Designing a binder for ribosomal protein bS6

The target is the small ribosomal subunit protein bS6 from Actinomycetota.

Target sequence: MSRHYELVLMIDPEAADEARESLAGEVKSAIEQSGTLDHADNWGVRKMAYEIKRRNEADYRYFRFQGENELLTKLDHSLKIADGALRFRIFRVEADTPTGAPPVSERPSQVGDGRPERSDRGSRRRDD

Starting binder sequence: NRERRRAQRILDEAWDMIQAGGLSEREFERIERVLERLIARREALSGEQMEMALLMLWNVRRNLEAIRAR

In silico complex, binder last:
Amino acid sequence: MSRHYELVLMIDPEAADEARESLAGEVKSAIEQSGTLDHADNWGVRKMAYEIKRRNEADYRYFRFQGENELLTKLDHSLKIADGALRFRIFRVEADTPTGAPPVSERPSQVGDGRPERSDRGSRRRDD
Amino acid sequence: NRERRRAQRILDEAWDMIQAGGLSEREFERIERVLERLIARREALSGEQMEMALLMLWNVRRNLEAIRAR
């Protein structure tokens, strides 16, 4: 019996619009070919909880789907090597788990932090 | 760092339980409490560990909502 999953995909926000849409489209197509796509949502560019590859933001895409282990292996493989995929997480869910709204938000404003956010316009971007 | 290795073991265990599926309400509640404690001690977590904990807590809370609505 097929299991239920959700995929949170964090795309490099500095990639071209067409490249970001192409990556999201490839994920959608893979799910449709080997599983069932229940929901897809464009959460947009949002701050991440920590910096990845010198990015403080990512273009977030959400997919809710059903599939078997072969689909998960395919998605995992494809996304690990995809240019522009900063991070992704595939969670197992139950059939009746509510569809997710964006959970990642800016850090809460906390008294103990106090430091202003830095803007650094460095000339170089590198994968660490 | 001993604290980060301990946190990682906790996160990995929670992750494995979530991915196996079929958790009871009590099991999700235990994971929720554990994740909340880790997040409350943010200095003990790397940024990556914090992000993972937040995403798992988000998943856990939605699963609890579903179970309680049954």
């Amino acid at each position: 019996m097929s299991r239920h999953y959700e995929l949170v995909l964090m795309i490099d926000p500095e990639a071209a619009d067409e490249a970001r849409e192409s990556l999201a489209g490839e994920v959608k197509s893979a799910i449709e070919q080997s599983g069932t796509l229940d929901h897809a949502d464009n959460w947009g560019v949002r701050k991440m909880a920590y910096e990845i590859k010198r990015r403080n933001e990512a273009d977030y895409r959400y997919f809710r789907f059903q599939g078997e282990n072969e689909l998960l292996t395919k998605l995992d493989h494809s996304l690990k090597i995809a240019d522009g995929a900063l991070r992704f997480r595939i969670f197992r869910v139950e059939a009746d788990t509510p569809t997710g709204a964006p959970p990642v938000s800016e850090r809460p404003s906390q008294v103990g932090d106090g430091r202003p956010e830095r803007s650094d316009r460095g000339s170089r971007r590198r994968d660490d | 760092n001993r604290e980060r290795r301990r946190a990682q073991r906790i996160l990995d265990e929670a992750w494995d339980m979530i991915q196996a599926g079929g958790l009871s309400e009590r099991e999700f509640e235990r994971i929720e409490r554990v994740l909340e404690r880790l997040i409350a001690r943010r200095e003990a977590l790397s940024g990556e560990q914090m992000e993972m904990a937040l995403l798992m807590l988000w998943n856990v809370r939605r699963n609890l909502e579903a179970i309680r609505a049954r």

Every structure and binding outcome here is computed rather than measured.

1. Does the binder hold the target better with valine in place of Gln19, leucine in place of Asn63 and alanine in place of Arg70? No, predicted binding is far worse. Gln19 hydrogen-bonds to the backbone of target Ile90 and Arg92, Asn63 hydrogen-bonds to target Thr97, and Arg70 forms a salt bridge with target Asp96. The new side chains can do none of this, and no reliable pose emerges.

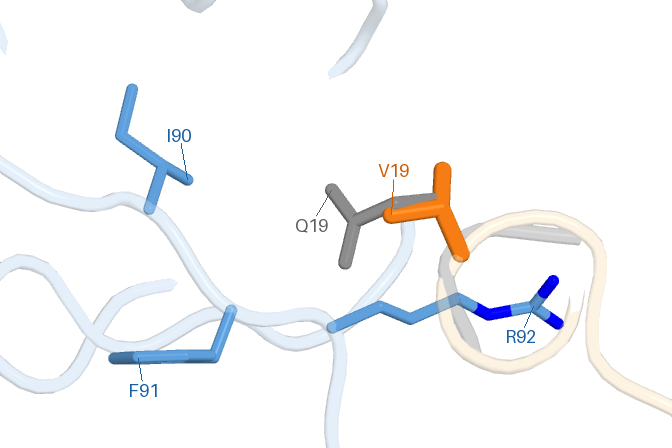
Valine in place of Gln19 near target Ile90, Phe91 and Arg92, with old side chains gray, new ones orange and target residues blue. In every panel, a dashed line is a polar contact in that particular model; the text counts only contacts that most of the models share.

2. Is it favourable to put threonine in place of Gln19, lysine in place of both Ala20 and Glu48, and asparagine in place of Glu65? No, it is predicted to be very unfavourable. The binder's placement becomes uncertain. Glu48 pairs with target Arg87, so a lysine there may be repelled, though any of the four substitutions could contribute.

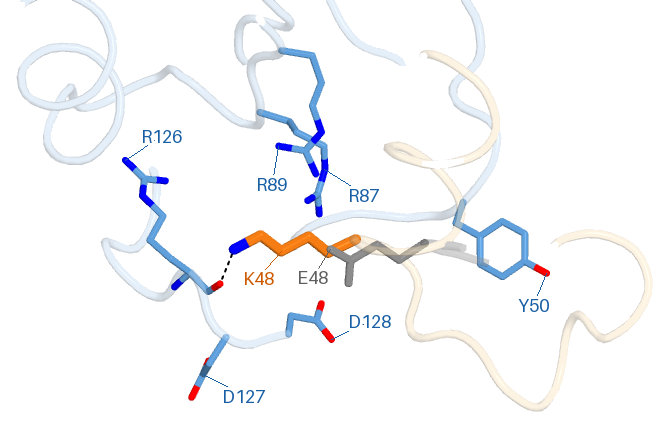
Lysine in place of Glu48, with target Tyr50, Arg87 and Arg89.

3. Tighter or looser with phenylalanine in place of Met50? Tighter, by prediction. Met50, in the binder's third helix, has no stable contact, whereas the ring rests on target Ala49, probably burying more nonpolar surface. Binder Asn59 also gains a hydrogen bond to target Glu6. This design becomes the current lead.

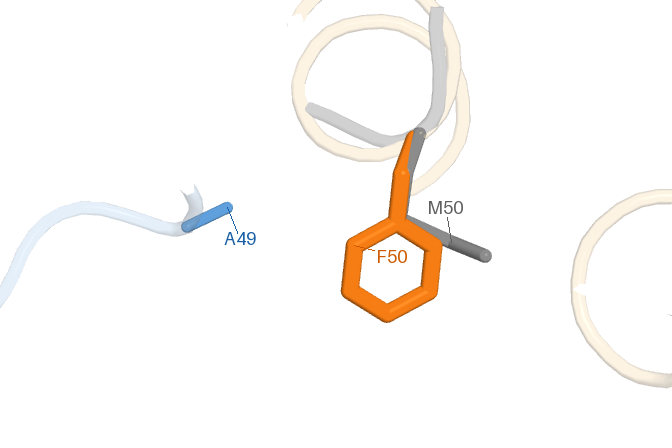
Phenylalanine in place of Met50, with target Ala49.

4. Is it worth putting phenylalanine in place of both Arg42 and Arg62, and arginine in place of Glu48? Probably not; binding is predicted to fall steeply. No dependable pose is found. Arg42 only grazes the target, but Glu48 pairs with target Arg87 and Arg89, and Arg62 with target Glu6. Reversing one charge and removing its counterpart at 62 plausibly harms both sites.

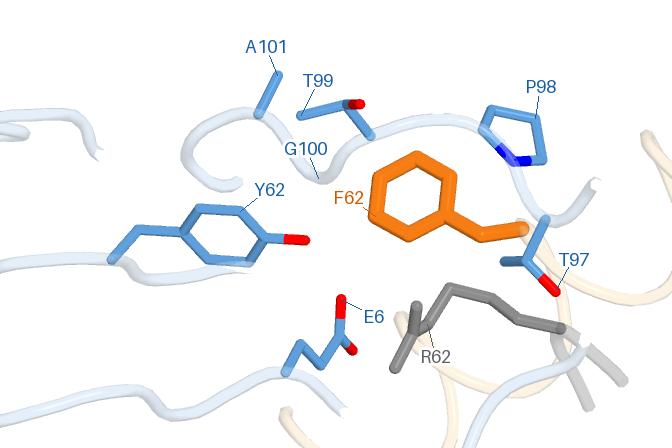
Phenylalanine in place of Arg62, with target Glu6, Pro98 and Gly100.

5. Does binding survive isoleucine in place of Trp15, tyrosine in place of Gln19 and leucine in place of Glu48? No, it weakens greatly in the prediction. Ile15 still touches target Phe91, but Tyr19 trades that ring for target Leu72 and Ile90, and Leu48 cannot form salt bridges. Binder Gly22 and Trp58 also lose contacts, so the damage has no single clear source.

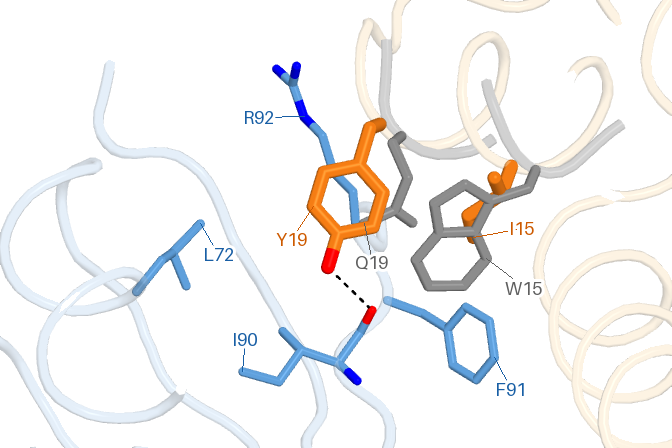
Tyrosine in place of Gln19 and isoleucine in place of Trp15, with target Leu72, Ile90, Phe91 and Arg92.

6. True or false: with valine in place of Glu51, the binder falls behind the current lead? True, it is predicted to bind less well. Valine keeps the contacts with target Ala49 and Tyr50 but loses the salt bridges to target Arg87 and Arg89. A wholly nonpolar side chain seems a poor neighbour for those arginines.

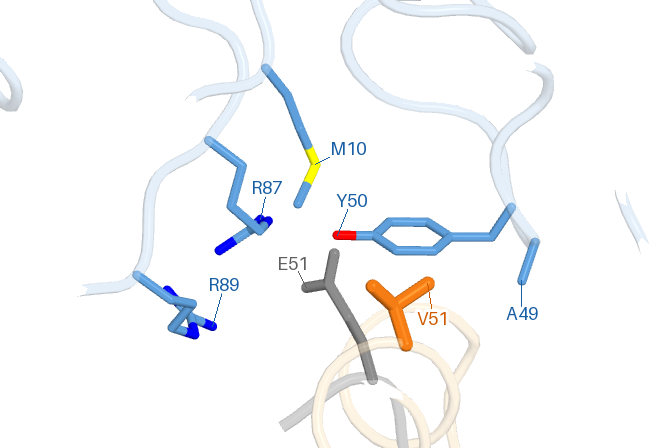
Valine in place of Glu51, with target Ala49, Tyr50, Arg87 and Arg89.

7. Does isoleucine in place of Ala20 improve the binder's grip? No, predicted binding stays roughly where it was. This first-helix position hydrogen-bonds to target Arg92 through its backbone, which isoleucine does equally well, and the extra bulk finds no new partner. The lead keeps alanine.

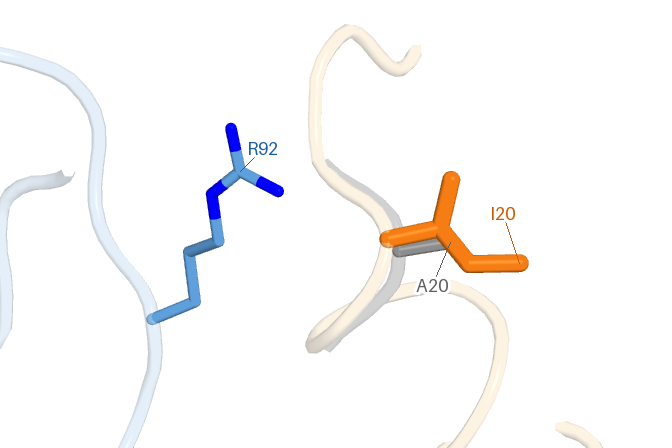
Isoleucine in place of Ala20, with target Arg92.

8. Could you say whether methionine in place of Trp15, tryptophan in place of both Ala20 and Glu48, and arginine in place of Ala66 make a favourable set? They are strongly unfavourable, by prediction. The complex cannot be modelled with confidence. The set removes a ring from target Phe91 and an acid from the target arginines, and enlarges two small residues, so several causes are possible.

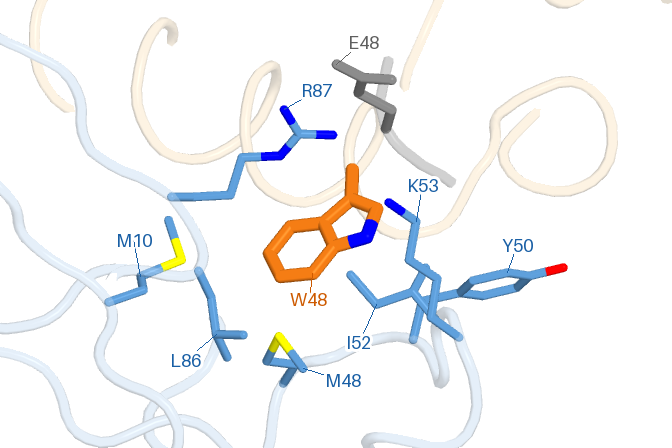
Tryptophan in place of Glu48, with target Met10, Tyr50 and Arg87.

9. Is binding tighter or looser with serine in place of Glu48, arginine in place of Phe50 and tyrosine in place of Arg70? Much looser, as modelled. Ser48 hardly reaches the target arginines, Arg50 gives up target Ala49, and Tyr70 loses the pairing with target Asp96. Grip seems to be lost at both ends of the third helix.

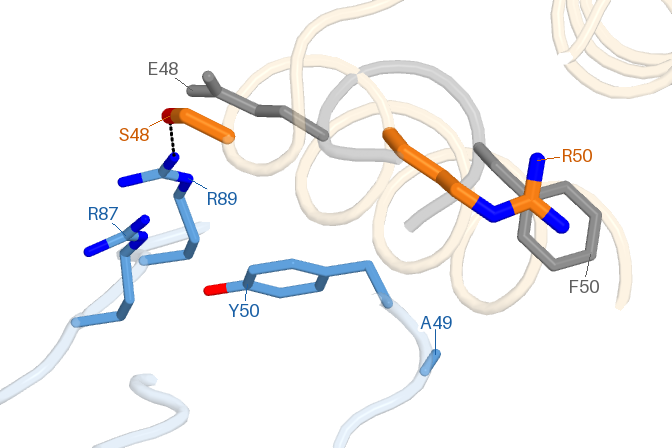
Serine in place of Glu48 and arginine in place of Phe50, with target Ala49, Tyr50, Arg87 and Arg89.

10. Is anything gained from leucine in place of Glu48, serine in place of Glu51, asparagine in place of Arg62 and glycine in place of Ala66? Not for binding; little change is expected. The salt bridges from 48, 51 and 62 all vanish, while the binder shifts, Asn62 holds target Pro98 and binder Leu55 meets target Arg89. The contacts do not fully explain why so much loss is tolerated. The lead is unchanged.

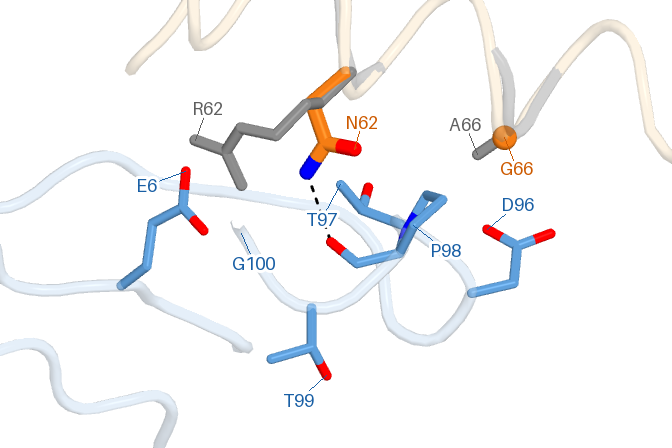
Asparagine in place of Arg62 and glycine in place of Ala66, with the old binder laid onto the new pose, near target Glu6, Asp96 and Pro98.

11. Does binding hold up with proline in place of Arg42, leucine in place of Asn59 and glutamine in place of Asn63? Yes, and it is predicted to improve. Pro42, in a binder loop, meets target Pro108. Leu59 gives up the hydrogen bond to target Glu6 but covers target Val93 as well as Phe91. Gln63 keeps the bond to target Thr97 and reaches target Glu94. Broader packing may explain the joint gain, and all three enter the current lead.

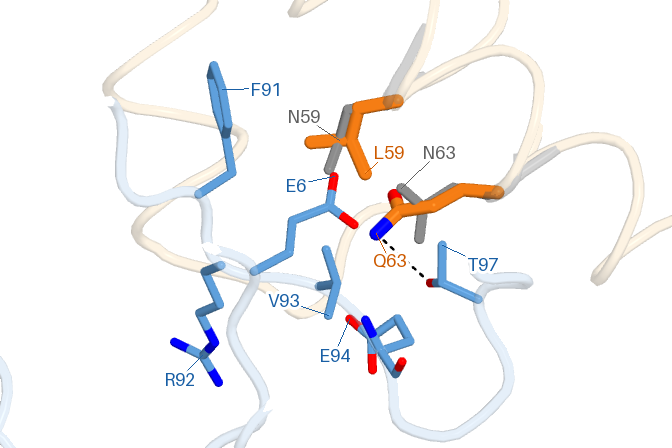
Leucine in place of Asn59 and glutamine in place of Asn63, with the old binder laid onto the new pose, near target Phe91, Val93, Glu94 and Thr97.

12. True or false: methionine in place of Leu59 leaves the binder behind the current lead? True, predicted binding is weaker. Methionine touches the same target Phe91 and Val93, but binder Met52 loses target Phe91 and binder Arg62 no longer lies against target Pro98. The cost may come from these neighbours, though the contacts give no firm explanation.

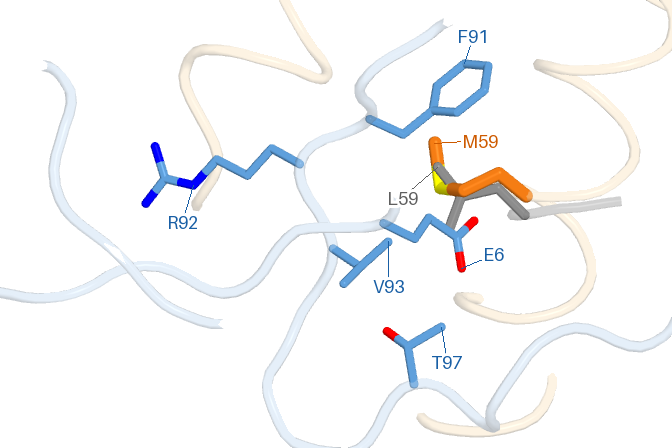
Methionine in place of Leu59, with target Phe91 and Val93.

13. Does the binder stick better with alanine in place of Glu48, arginine in place of Leu54 and valine in place of Ala66? No, predicted binding is worse. Arg54 trades contact with target Ser105 for a hydrogen bond to the backbone of target Val104, and Val66 adds target Pro98. These gains apparently fail to offset the lost salt bridges at 48 and the lost bond from binder Gln19 to target Ile90.

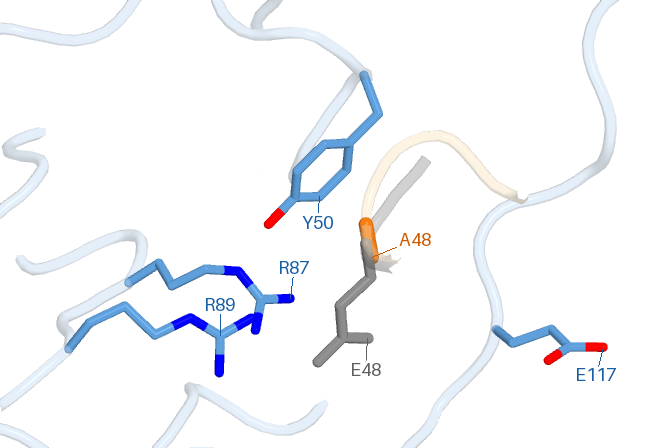
Alanine in place of Glu48, with target Tyr50, Arg87 and Arg89.

14. Would leucine in place of Ala20, methionine in place of Leu45, and glutamine in place of both Phe50 and Arg62 be favourable? No, the prediction is very unfavourable. Contacts at 20 and 45 are unchanged. Gln50 loses the ring's contact, which in this lead is with target Pro108. Gln62 has only a hydrogen bond to target Glu6 where there was a salt bridge, and leaves target Pro98. Those two substitutions are the likelier causes.

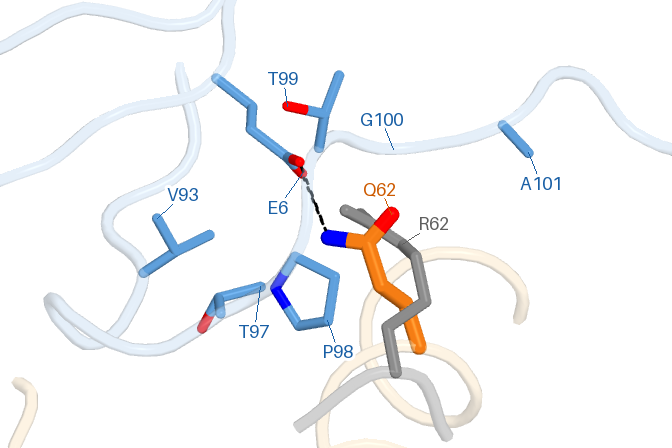
Glutamine in place of Arg62, with target Glu6, Thr97 and Pro98.

15. Tighter or looser with lysine in place of Arg4, methionine in place of both Gln19 and Ile31, and glutamate in place of Leu54? Tighter, as computed. Positions 4 and 31 make no lasting target contact. Met19 gives up side-chain hydrogen bonds but lies against target Tyr5, Phe91 and Arg92, keeping its backbone bond to Arg92. Glu54 adds hydrogen bonds to target Ser105 and the backbone of target Glu106. Either could account for the gain, and all four join the current lead.

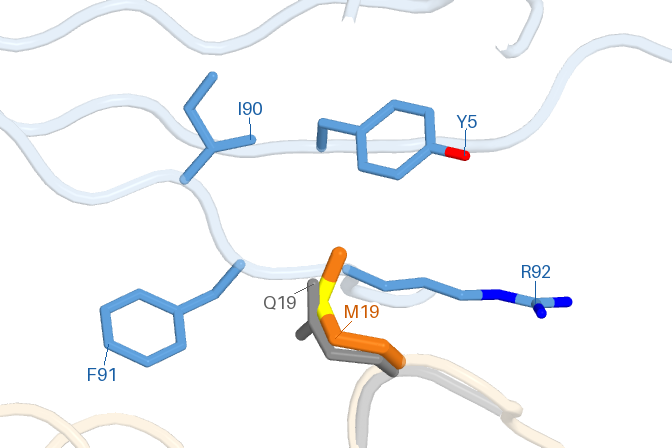
Methionine in place of Gln19, with target Tyr5, Ile90, Phe91 and Arg92.

16. Is it worth having glutamate in place of Ala20, aspartate in place of Glu48 and glutamine in place of Glu51? Not for binding; it is expected to stay about level. Glu20 keeps the backbone bond, Asp48 keeps both salt bridges, and Gln51 hydrogen-bonds to target Arg89. One acid with a polar neighbour seems to satisfy the target arginines. The lead stands.

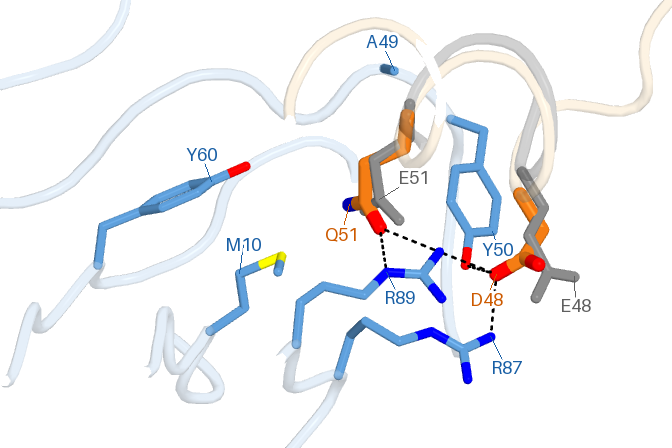
Glutamine in place of Glu51 and aspartate in place of Glu48, with target Tyr50, Arg87 and Arg89.

17. Does binding survive serine in place of Leu59? Yes, it is predicted to remain about intact. Serine loses target Val93 but keeps target Phe91 and hydrogen-bonds to target Glu6, while binder Trp58 swaps some partners. A polar bond can apparently stand in for nonpolar contact here. The lead keeps leucine.

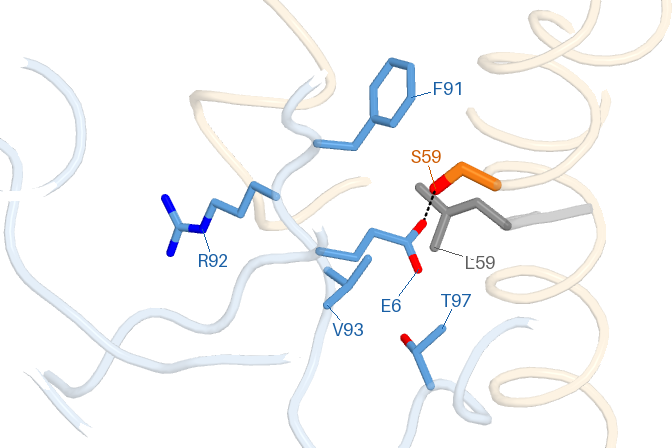
Serine in place of Leu59, with target Glu6, Phe91 and Val93.

18. True or false: arginine in place of Ala40, glycine in place of both Glu54 and Ala66, and methionine in place of Leu55 put the binder behind the current lead? True, and far behind by prediction. The binder sits differently: Gly54 loses its hydrogen bonds, Met55 moves from target Arg89 and Phe91 to target Trp43 and Tyr60, and Gly66 leaves target Asp96. Arg40 makes no steady contact. Two glycines may also loosen the third helix.

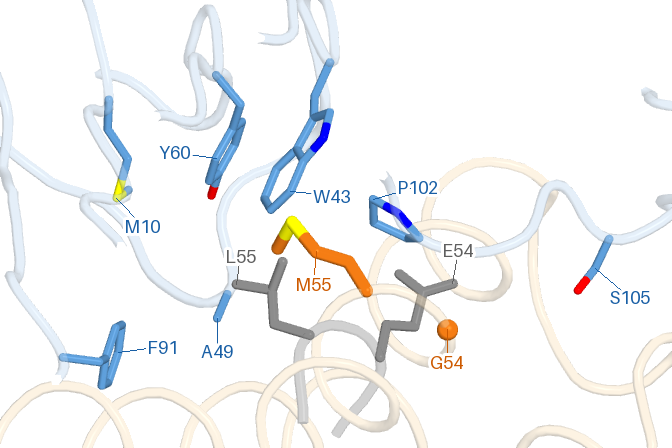
Methionine in place of Leu55 and glycine in place of Glu54, with target Trp43, Tyr60, Phe91 and Ser105.

19. Does binding improve with glutamine in place of Glu54, methionine in place of Leu59 and glycine in place of Ala66? No, it is predicted to stay much the same. Gln54 loses the bonds to target Ser105 and Glu106, Met59 keeps target Phe91 and Val93, and Gly66 barely reaches target Asp96. Binder Trp58 picks up target Glu6, Val8 and Gly100, which may compensate, but it is unclear why methionine is tolerated here and not in step 12. The lead stays.

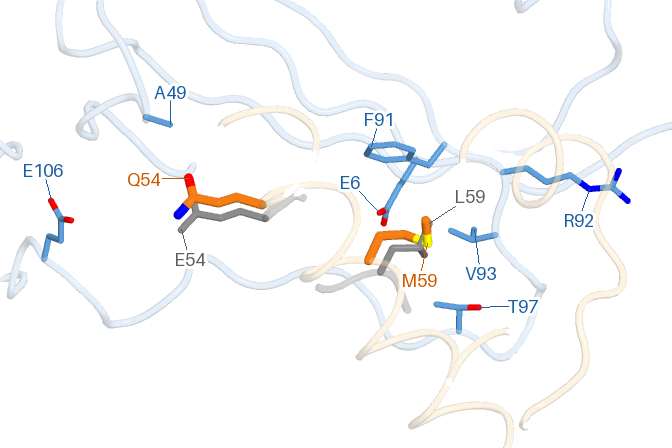
Methionine in place of Leu59 and glutamine in place of Glu54, with target Phe91, Val93 and Glu106.

The best design is the one from step 15, which also carries the substitutions of steps 3 and 11. It is predicted to bind far better than the start, with a confidently modelled interface.

Final binder sequence: NREKRRAQRILDEAWDMIMAGGLSEREFERMERVLERLIARPEALSGEQFEMAELMLWLVRRQLEAIRAR

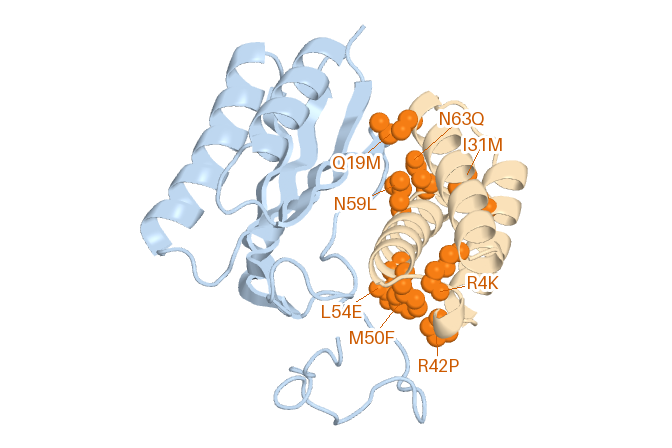
The final complex, with the target pale blue, the binder pale orange and side chains that differ from the start as orange spheres.

The predictions favour a nonpolar cluster around target Phe91, supplied by binder Trp15, Met19, Met52, Leu55, Met56 and Leu59. Position 59 also accepts serine, while methionine there gives mixed results. Binder Trp58, never substituted, lies between target Trp43 and the target loop from Ala101 to Pro103. Further along that loop, they favour binder Phe50 and Pro42 against target Pro108, and Glu54 beside target Ser105. Of these three, only Phe50 shows a gain by itself, and the bonds from Glu54 appear dispensable.

At target Arg87 and Arg89, the predictions favour an acid at binder position 48 and an acid or polar side chain at 51, although one shifted pose manages without either acid. Binder Arg62, Gln63 and Arg70 supply polar partners for target Glu6, Thr97 and Asp96. Binder position 20 works through its backbone and tolerates isoleucine or glutamate.

The clearest substitution to avoid is valine at binder position 51. A positive charge at 48, losing the ring at 15 or 50, and valine, threonine or tyrosine at 19 all accompany large predicted losses, but only alongside other substitutions, so those warnings are less certain.